# Fitting an antibody to an acidic, partly oily site

This site on a Streptomyces DUF6086 family protein poses a mixed chemical problem. Beside a helix, a loop sets acidic side chains next to leucine and methionine, so a binder must cover oily surface without leaving buried charges unpaired.

Target sequence: MSYTFDIGDDTLWGPVDSVARIFLGTVRTLSEEYRVPSGVGDDLMGMVEIDPAEFAGFVQRVLAERASSLHPYKDMLLDGVLPILIALADRGRMGVTGRTPEEHAYLEGVRARKLPMLAPGD

Starting antibody Fv: VH: EVQLVQSGAEVKKPGESLKISCKGSGYTSTKPFIGWVRQMPGKGLEWMGIIAVKDSDTRYSPSFQGQVTISADKSITTAYLQWSSLKASDTAMYYCARIENDVYPKILHWGQGTLVTVSS VL: DIVMTQTPLSSPVTLGQPASISCRSSQSISSYYGSSSLYWLQQRPGQPPRLLIYENYRRASGVPDRFSGSGAGTDFTLKISRVEAEDVGVYYCMQFVNDVATFGGGTKVEIK

A model of the two together, with the target as the first chain:
Amino acid sequence: MSYTFDIGDDTLWGPVDSVARIFLGTVRTLSEEYRVPSGVGDDLMGMVEIDPAEFAGFVQRVLAERASSLHPYKDMLLDGVLPILIALADRGRMGVTGRTPEEHAYLEGVRARKLPMLAPGD
Amino acid sequence: EVQLVQSGAEVKKPGESLKISCKGSGYTSTKPFIGWVRQMPGKGLEWMGIIAVKDSDTRYSPSFQGQVTISADKSITTAYLQWSSLKASDTAMYYCARIENDVYPKILHWGQGTLVTVSS
Amino acid sequence: DIVMTQTPLSSPVTLGQPASISCRSSQSISSYYGSSSLYWLQQRPGQPPRLLIYENYRRASGVPDRFSGSGAGTDFTLKISRVEAEDVGVYYCMQFVNDVATFGGGTKVEIK
Repeated sequence: MSYTFDIGDDTLWGPVDSVARIFLGTVRTLSEEYRVPSGVGDDLMGMVEIDPAEFAGFVQRVLAERASSLHPYKDMLLDGVLPILIALADRGRMGVTGRTPEEHAYLEGVRARKLPMLAPGD
Repeated sequence: EVQLVQSGAEVKKPGESLKISCKGSGYTSTKPFIGWVRQMPGKGLEWMGIIAVKDSDTRYSPSFQGQVTISADKSITTAYLQWSSLKASDTAMYYCARIENDVYPKILHWGQGTLVTVSS
Repeated sequence: DIVMTQTPLSSPVTLGQPASISCRSSQSISSYYGSSSLYWLQQRPGQPPRLLIYENYRRASGVPDRFSGSGAGTDFTLKISRVEAEDVGVYYCMQFVNDVATFGGGTKVEIK
């Protein structure tokens, strides 16, 4: 089974199955921990719909948590997924911005990496 | 207005082939999911399988795997259910249903049904 | 396959009285993401099925609020708070985990 992360007809990301399953599990865990909706739906035949407004809010919440953190192990855990969240939100033009200097610096660092968000037909 | 229109009733003999259709209209997405449901006379509903019309990926219920073929033509937003060799036990009403892939998938729209009668 | 068991098989009800339909799954139908992939359908005589409830408790558009779904894990319930003549028909629960659905056997609601 292959996965795609979509807004309607637009595919934002098409990772391999193992990456997708870990990503989905991580997103659910963070959504529950921070008590915000993720905007990431259940998959249907490997197709996952994203609500861009909810997802942008979710990414902003995780970014705020990471940027203000003084917990080195929490930082390590969040650094495993937050760059992907930012790249996905950017691919969807969801308008994620920094609200503090720390958030700006984090976003700048992630965006400089230019993570490839491959989709079918790219 | 979303509509699913199925092809007309069929009267067939055992061993004949058959392909019935479910045409969708009234929506702009190219990403519909179409499920097929069998209802034998006087019986309950049975899920047969689902197709993603965009890429023709399919999932069959185990009892229908290898017994029917589900296919689609996305250029005309149509899904198909097909038998290579009908049996009398295939006599049933067949429904198609559109599954909306929102954050929570839901079955919103049903076709009117296609009655298939297989008798010698 | 996940087996869905409905009770009762038949529910004769006096107009205006409540009806309650039970559905039990052979295993948990919570999705990986924590929702319950449980649906309730209504089939009036001679008609195709109609969605009433999705994701356990969410009413589909146009469904009256006298219909409510509840439950968790393996035990789910559809309630009709006041049965009306138009509610006659067969009701099915359905699970839709891992892209393959199964239906309960159906419960016939009729006016006595």

Every structure and binding outcome here comes from computation rather than experiment. Numbering is sequential along each chain. Antibody residues are marked heavy or light, and all others belong to the target. Each design is compared with the baseline, the best design so far.

## Design 1: heavy Val103 to proline

Will proline in place of heavy Val103 let the binder engage the target more strongly?

Result: No, predicted binding is about as strong. This CDR-H3 position stops resting against Gly41 but keeps its backbone hydrogen bond with Asp42. Valine stays.

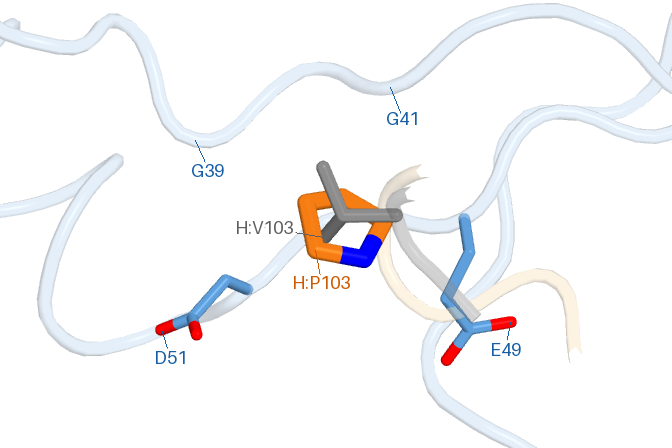
Proline (orange) in place of heavy Val103 (gray), with target Gly39, Gly41, Glu49 and Asp51 (blue). Each close-up shows one of several predicted models, with close polar atoms joined by dashes; the text goes by what most predictions agree on, which may be fewer bonds.

## Design 2: heavy Asn101 and light Tyr33 to leucine

Is the effect of leucine in place of both heavy Asn101 and light Tyr33 positive, negative or null?

Result: Null for predicted affinity. Heavy Leu101 adds Met47 to the existing Leu44 contact, while light Leu33 trades Leu24 for Gly41. Heavy Ser29 loses its hydrogen bond to Asp9. Gains and losses may cancel, and neither mutation is kept.

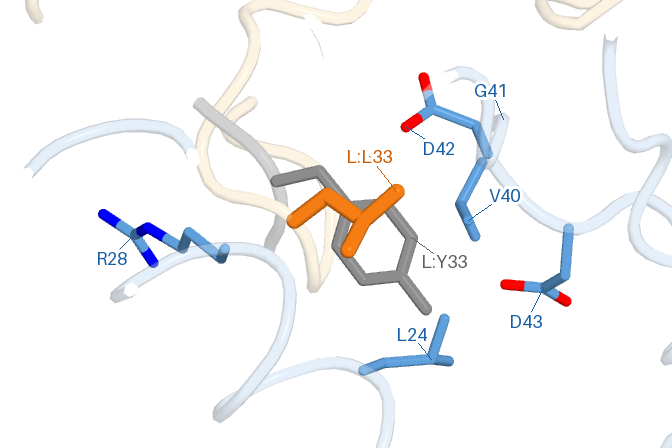
Leucine in place of light Tyr33, with target Leu24, Gly41 and Asp42.

## Design 3: heavy Ile99 to valine, light Asp99 to methionine

What do valine in place of heavy Ile99 and methionine in place of light Asp99 do to binding?

Result: They are predicted to impair it. The original isoleucine touches Leu44, and the aspartate hydrogen-bonds to the Met45 backbone. The variant cannot be placed reliably on the target, so the cause is uncertain.

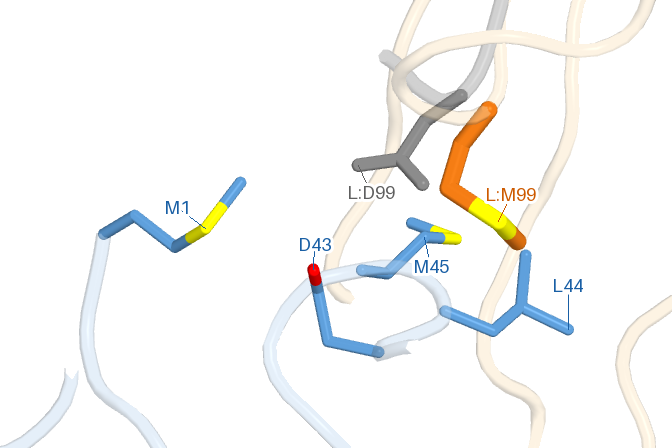
Methionine in place of light Asp99, overlaid on the baseline pose, with target Asp43, Leu44 and Met45.

## Design 4: heavy Asp55 to isoleucine, light Ser35 to arginine

Do isoleucine in place of heavy Asp55 and arginine in place of light Ser35 sacrifice binding strength?

Result: No, predicted strength improves. The CDR-H2 isoleucine lies against Met47, which aspartate only grazes. In CDR-L1, arginine exchanges serine's hydrogen bond to Asp42 for one to the Val40 backbone. Covering methionine or bringing positive charge to an acidic loop could each help. Both mutations enter the baseline.

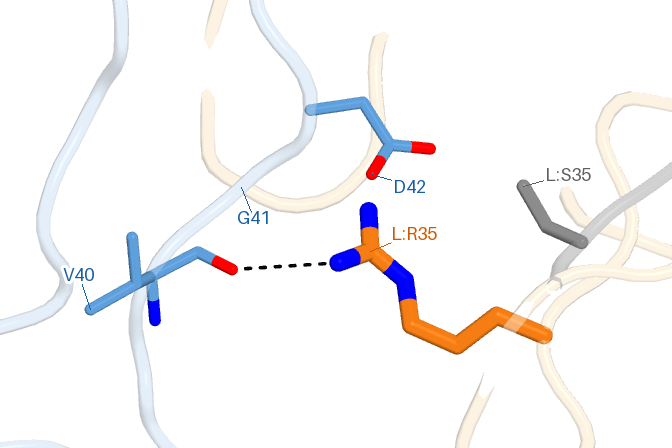
Arginine in place of light Ser35, with target Val40, Gly41 and Asp42.

## Design 5: heavy Val103 to proline

Would I regret ordering proline in place of heavy Val103 on this baseline?

Result: Probably; predicted binding gets worse. Valine now touches Gly39, Gly41, Glu49, Ile50 and Asp51. Proline gives these up for a backbone hydrogen bond with Asp42, apparently a costlier change than in design 1.

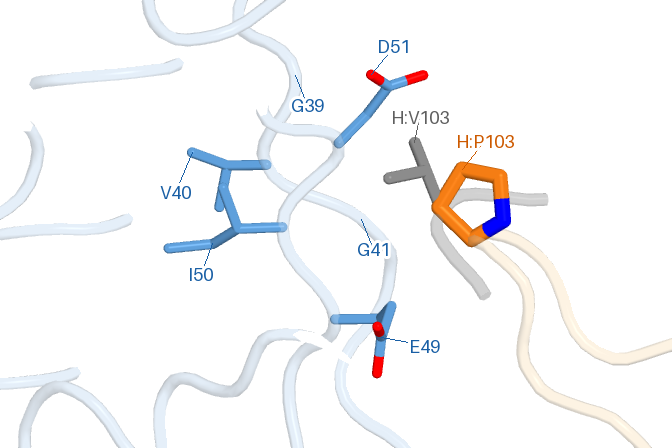
Proline in place of heavy Val103, with target Gly39, Gly41, Glu49, Ile50 and Asp51.

## Design 6: light Tyr33 to leucine

Will leucine in place of light Tyr33, alone, make the binder engage more strongly?

Result: Yes, more strongly in the model. Tyrosine lies along target Arg35, Val36 and Pro37, whereas leucine settles among Leu24, Val27, Val40, Gly41 and Asp42. Heavy Val103 regains its backbone bond with Asp42. The smaller side chain seems to fit between helix and loop, though design 2 suggests the benefit depends on context. This becomes the baseline.

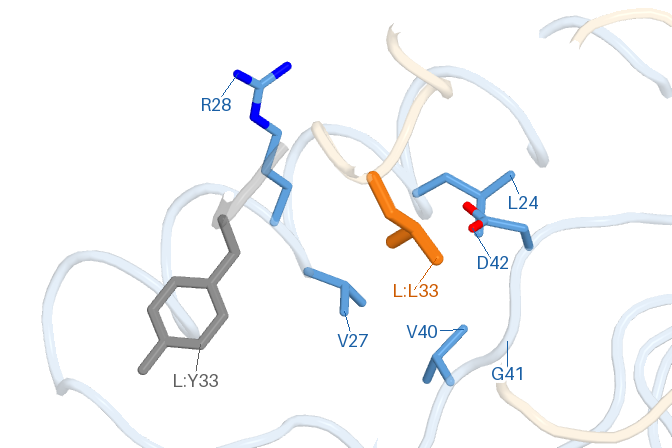
Leucine in place of light Tyr33, with the old binder overlaid on the new pose, beside target Leu24, Val27 and Val40.

## Design 7: heavy Lys31 to methionine

Is the effect of methionine in place of heavy Lys31 positive, negative or null?

Result: Strongly negative for computed affinity. This CDR-H1 lysine forms salt bridges with Asp6 and Glu49 and hydrogen-bonds to the Gly8 backbone. Methionine, similar in size but neutral, merely brushes Asp9, which points to the charged tip as the important part.

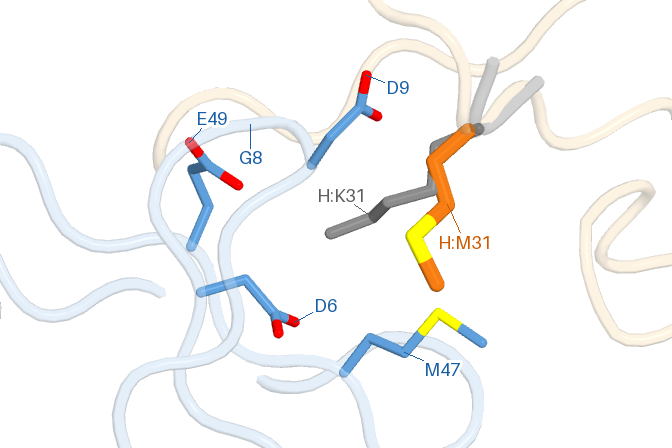
Methionine in place of heavy Lys31, with target Asp6, Gly8, Asp9 and Glu49.

## Design 8: heavy Asp102 to arginine

What does arginine in place of heavy Asp102 do to binding?

Result: It impairs predicted binding. Both side chains scarcely reach Glu49, so reversing the charge earns no salt bridge. Meanwhile heavy Ile99 leaves Leu44 and light Ser31 loses its hydrogen bond to Asp42, suggesting a disturbed fit.

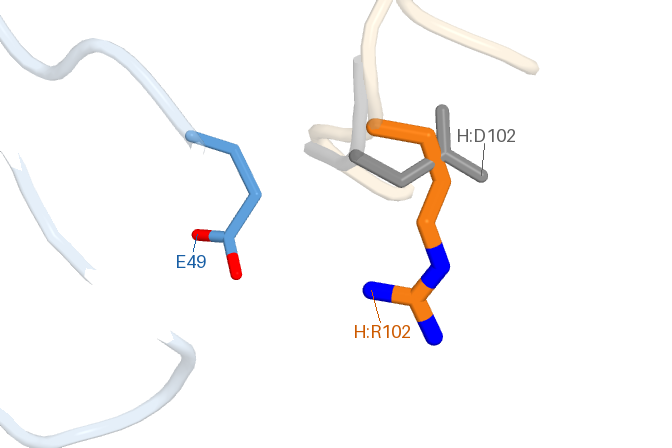
Arginine in place of heavy Asp102, with target Glu49.

## Design 9: heavy Phe33 to valine

Does valine in place of heavy Phe33 sacrifice binding strength?

Result: Yes, modelled strength falls. The ring spans Leu44, Met45 and Met47, while valine reaches only Leu44, and heavy Lys31 loses its bridge to Glu49. This oily patch appears to need a broad side chain.

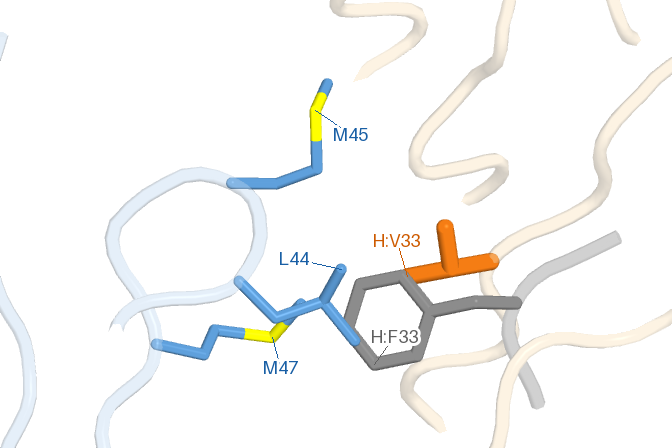
Valine in place of heavy Phe33, with target Leu44, Met45 and Met47.

## Design 10: light Arg35 to lysine

Is lysine in place of light Arg35 something I'd regret ordering?

Result: Probably; binding is expected to worsen. Lysine keeps the charge but loses the Val40 backbone bond and most contact with Asp42. Arginine's longer reach and flat, hydrogen-bonding tip probably matter.

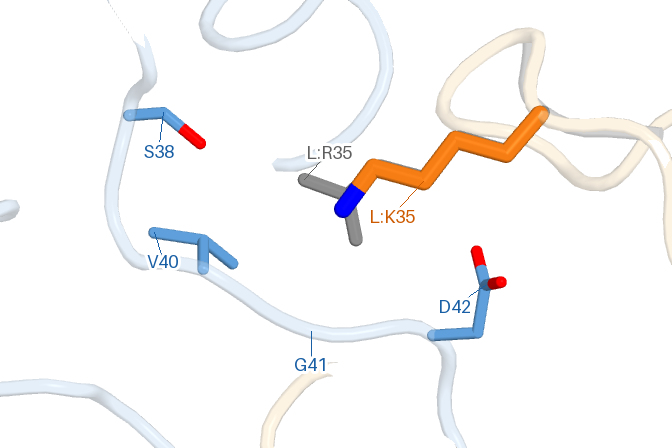
Lysine in place of light Arg35, with target Val40 and Asp42.

## Design 11: light Arg35 to tyrosine, light Asp99 to proline

Will tyrosine in place of light Arg35 and proline in place of light Asp99 strengthen engagement?

Result: No, predicted binding is far weaker. The hydrogen bonds to the Val40 and Met45 backbones both vanish, and the new residues hardly meet the target. Either mutation could be responsible, or both.

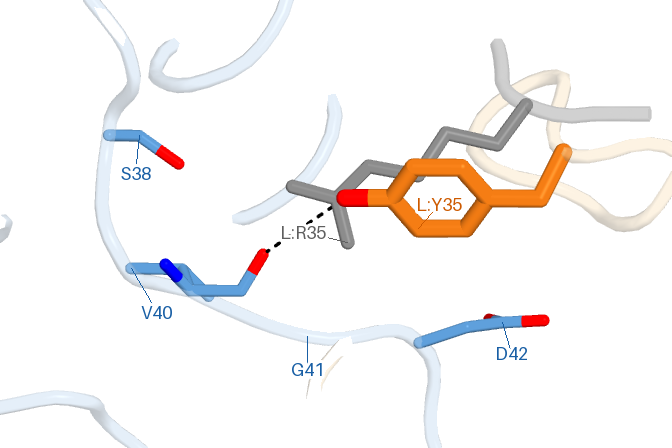
Tyrosine in place of light Arg35, with target Val40 and Asp42.

## Design 12: light Tyr32 to isoleucine

Is the effect of isoleucine in place of light Tyr32 positive, negative or null?

Result: Positive for predicted affinity. Both residues sit against Arg21 and Leu24 on the helix, so the contacts do not explain the gain. Isoleucine joins the baseline.

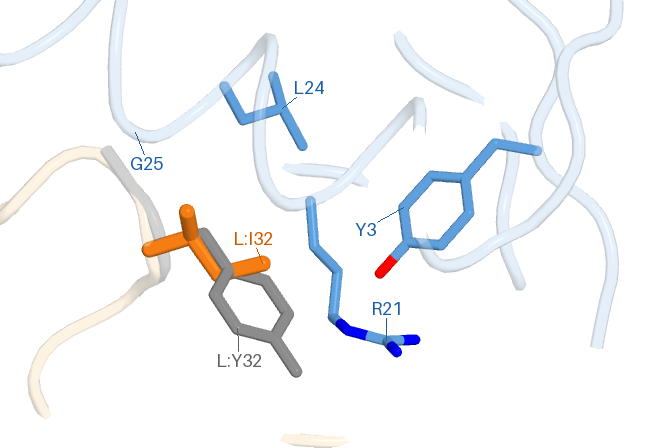
Isoleucine in place of light Tyr32, with target Arg21 and Leu24.

## Design 13: light Leu33 to isoleucine

What does isoleucine in place of light Leu33 do to binding?

Result: It impairs modelled binding. Isoleucine keeps Leu24, Gly41 and Asp42 but misses Val40, and heavy Val103 loses its backbone bond with Asp42. Branching nearer the backbone may suit this space less well.

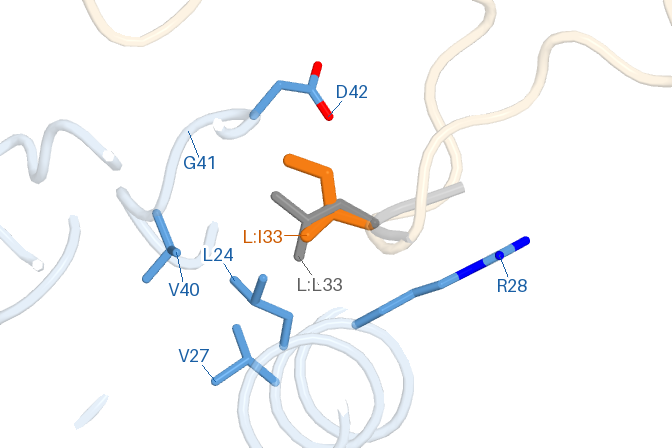
Isoleucine in place of light Leu33, with target Leu24, Val40 and Asp42.

## Design 14: heavy Ile51 to valine, light Asp99 to leucine

Do valine in place of heavy Ile51 and leucine in place of light Asp99 sacrifice strength?

Result: Yes, predicted strength drops sharply. The heavy position has little target contact either way. Leucine removes a like charge near Asp43 and touches Leu44 and Met45, but forfeits the Met45 backbone bond. Heavy Ile50 and heavy Ala52 also leave Met45. That bond may position the loop, though neither mutation is tested alone.

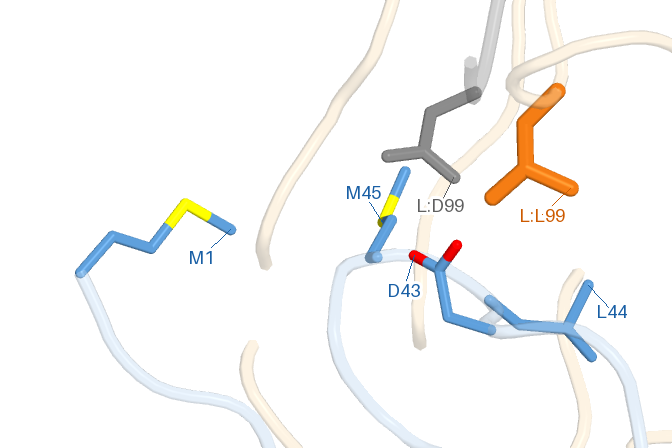
Leucine in place of light Asp99, with target Asp43, Leu44 and Met45.

## Design 15: heavy Val103 to proline, light Arg58 to asparagine

Would I regret ordering proline in place of heavy Val103 with asparagine in place of light Arg58?

Result: Probably; computed binding worsens. Proline retains the Asp42 backbone bond but sheds Gly39, Gly41 and Asp51. Neither light residue contacts the target consistently, but light Glu55 now sits near the like-charged Asp42. Lost packing and repulsion may both contribute.

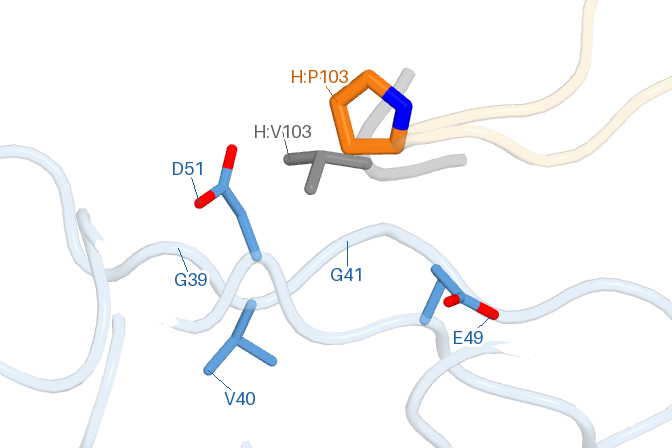
Proline in place of heavy Val103, with target Gly39, Gly41 and Asp51.

## Design 16: light Gly34 to serine

Will serine in place of light Gly34 let the binder engage more strongly?

Result: No, far less strongly in the prediction. Serine gains a backbone hydrogen bond to Arg28, which glycine only skims. However, light Ile32 leaves Arg21 and Leu24, and light Ser31 loses its bond to Asp42. Glycine may permit a CDR-L1 shape that serine disfavors.

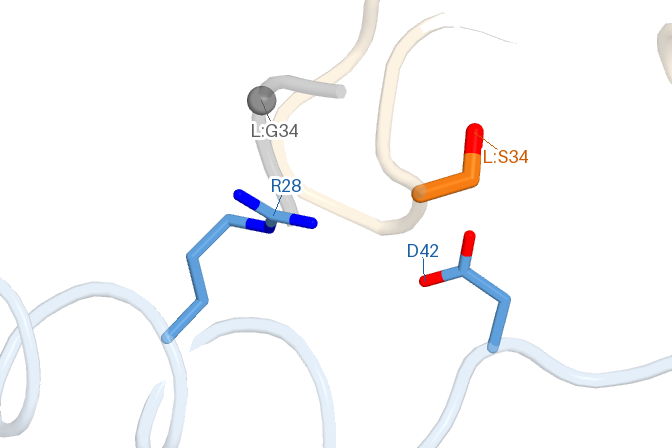
Serine in place of light Gly34, with the old binder overlaid on the new pose, beside target Arg28 and Asp42.

## Design 17: heavy Ala52 to tyrosine

Is the effect of tyrosine in place of heavy Ala52 positive, negative or null?

Result: Null, as computed. Tyrosine keeps Met45 and adds Met47, but heavy Ile55 loses Met47, plausibly an even trade. Alanine stays.

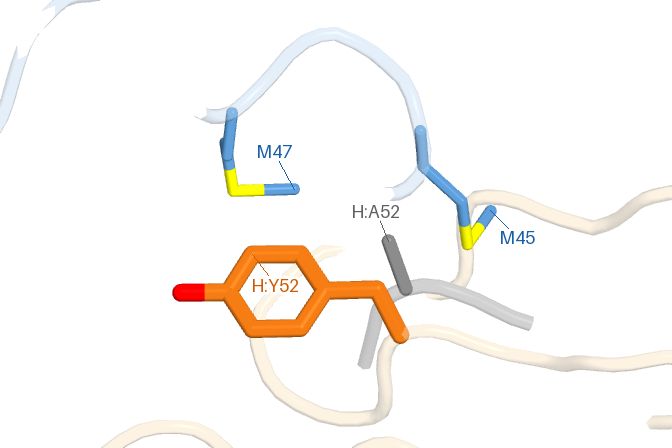
Tyrosine in place of heavy Ala52, with target Met45 and Met47.

## What this target wants

The best design is design 12, predicted to bind far better than the start, in a confidently modelled pose. It carries heavy Ile55, light Ile32, light Leu33 and light Arg35.

Final sequence: VH: EVQLVQSGAEVKKPGESLKISCKGSGYTSTKPFIGWVRQMPGKGLEWMGIIAVKISDTRYSPSFQGQVTISADKSITTAYLQWSSLKASDTAMYYCARIENDVYPKILHWGQGTLVTVSS VL: DIVMTQTPLSSPVTLGQPASISCRSSQSISSILGRSSLYWLQQRPGQPPRLLIYENYRRASGVPDRFSGSGAGTDFTLKISRVEAEDVGVYYCMQFVNDVATFGGGTKVEIK

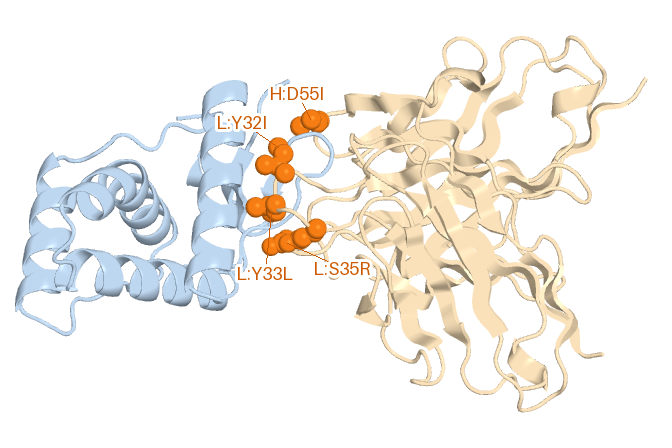
The final complex, with the target pale blue, the binder pale orange and the mutated side chains as orange spheres.

On the heavy chain, the predictions favor a positive lysine at 31 bridging target Asp6 and Glu49, a broad phenylalanine at 33 over Leu44, Met45 and Met47, and valine at 103 against the loop's glycines. Heavy Ile55 extends the oily cover, though its contribution is not isolated.

On the light chain, they favor aliphatic isoleucine at 32 and leucine at 33 against the target helix, glycine at 34, and arginine at 35 reaching Val40 and Asp42. They also favor keeping light Asp99 despite its acidic neighbor: every design replacing it fares worse, although each carries a second mutation.

The predictions argue against neutralizing the lysine, shrinking the ring, or adding positive charge where it finds no partner. Even conservative swaps at light positions 33 to 35 weaken predicted binding.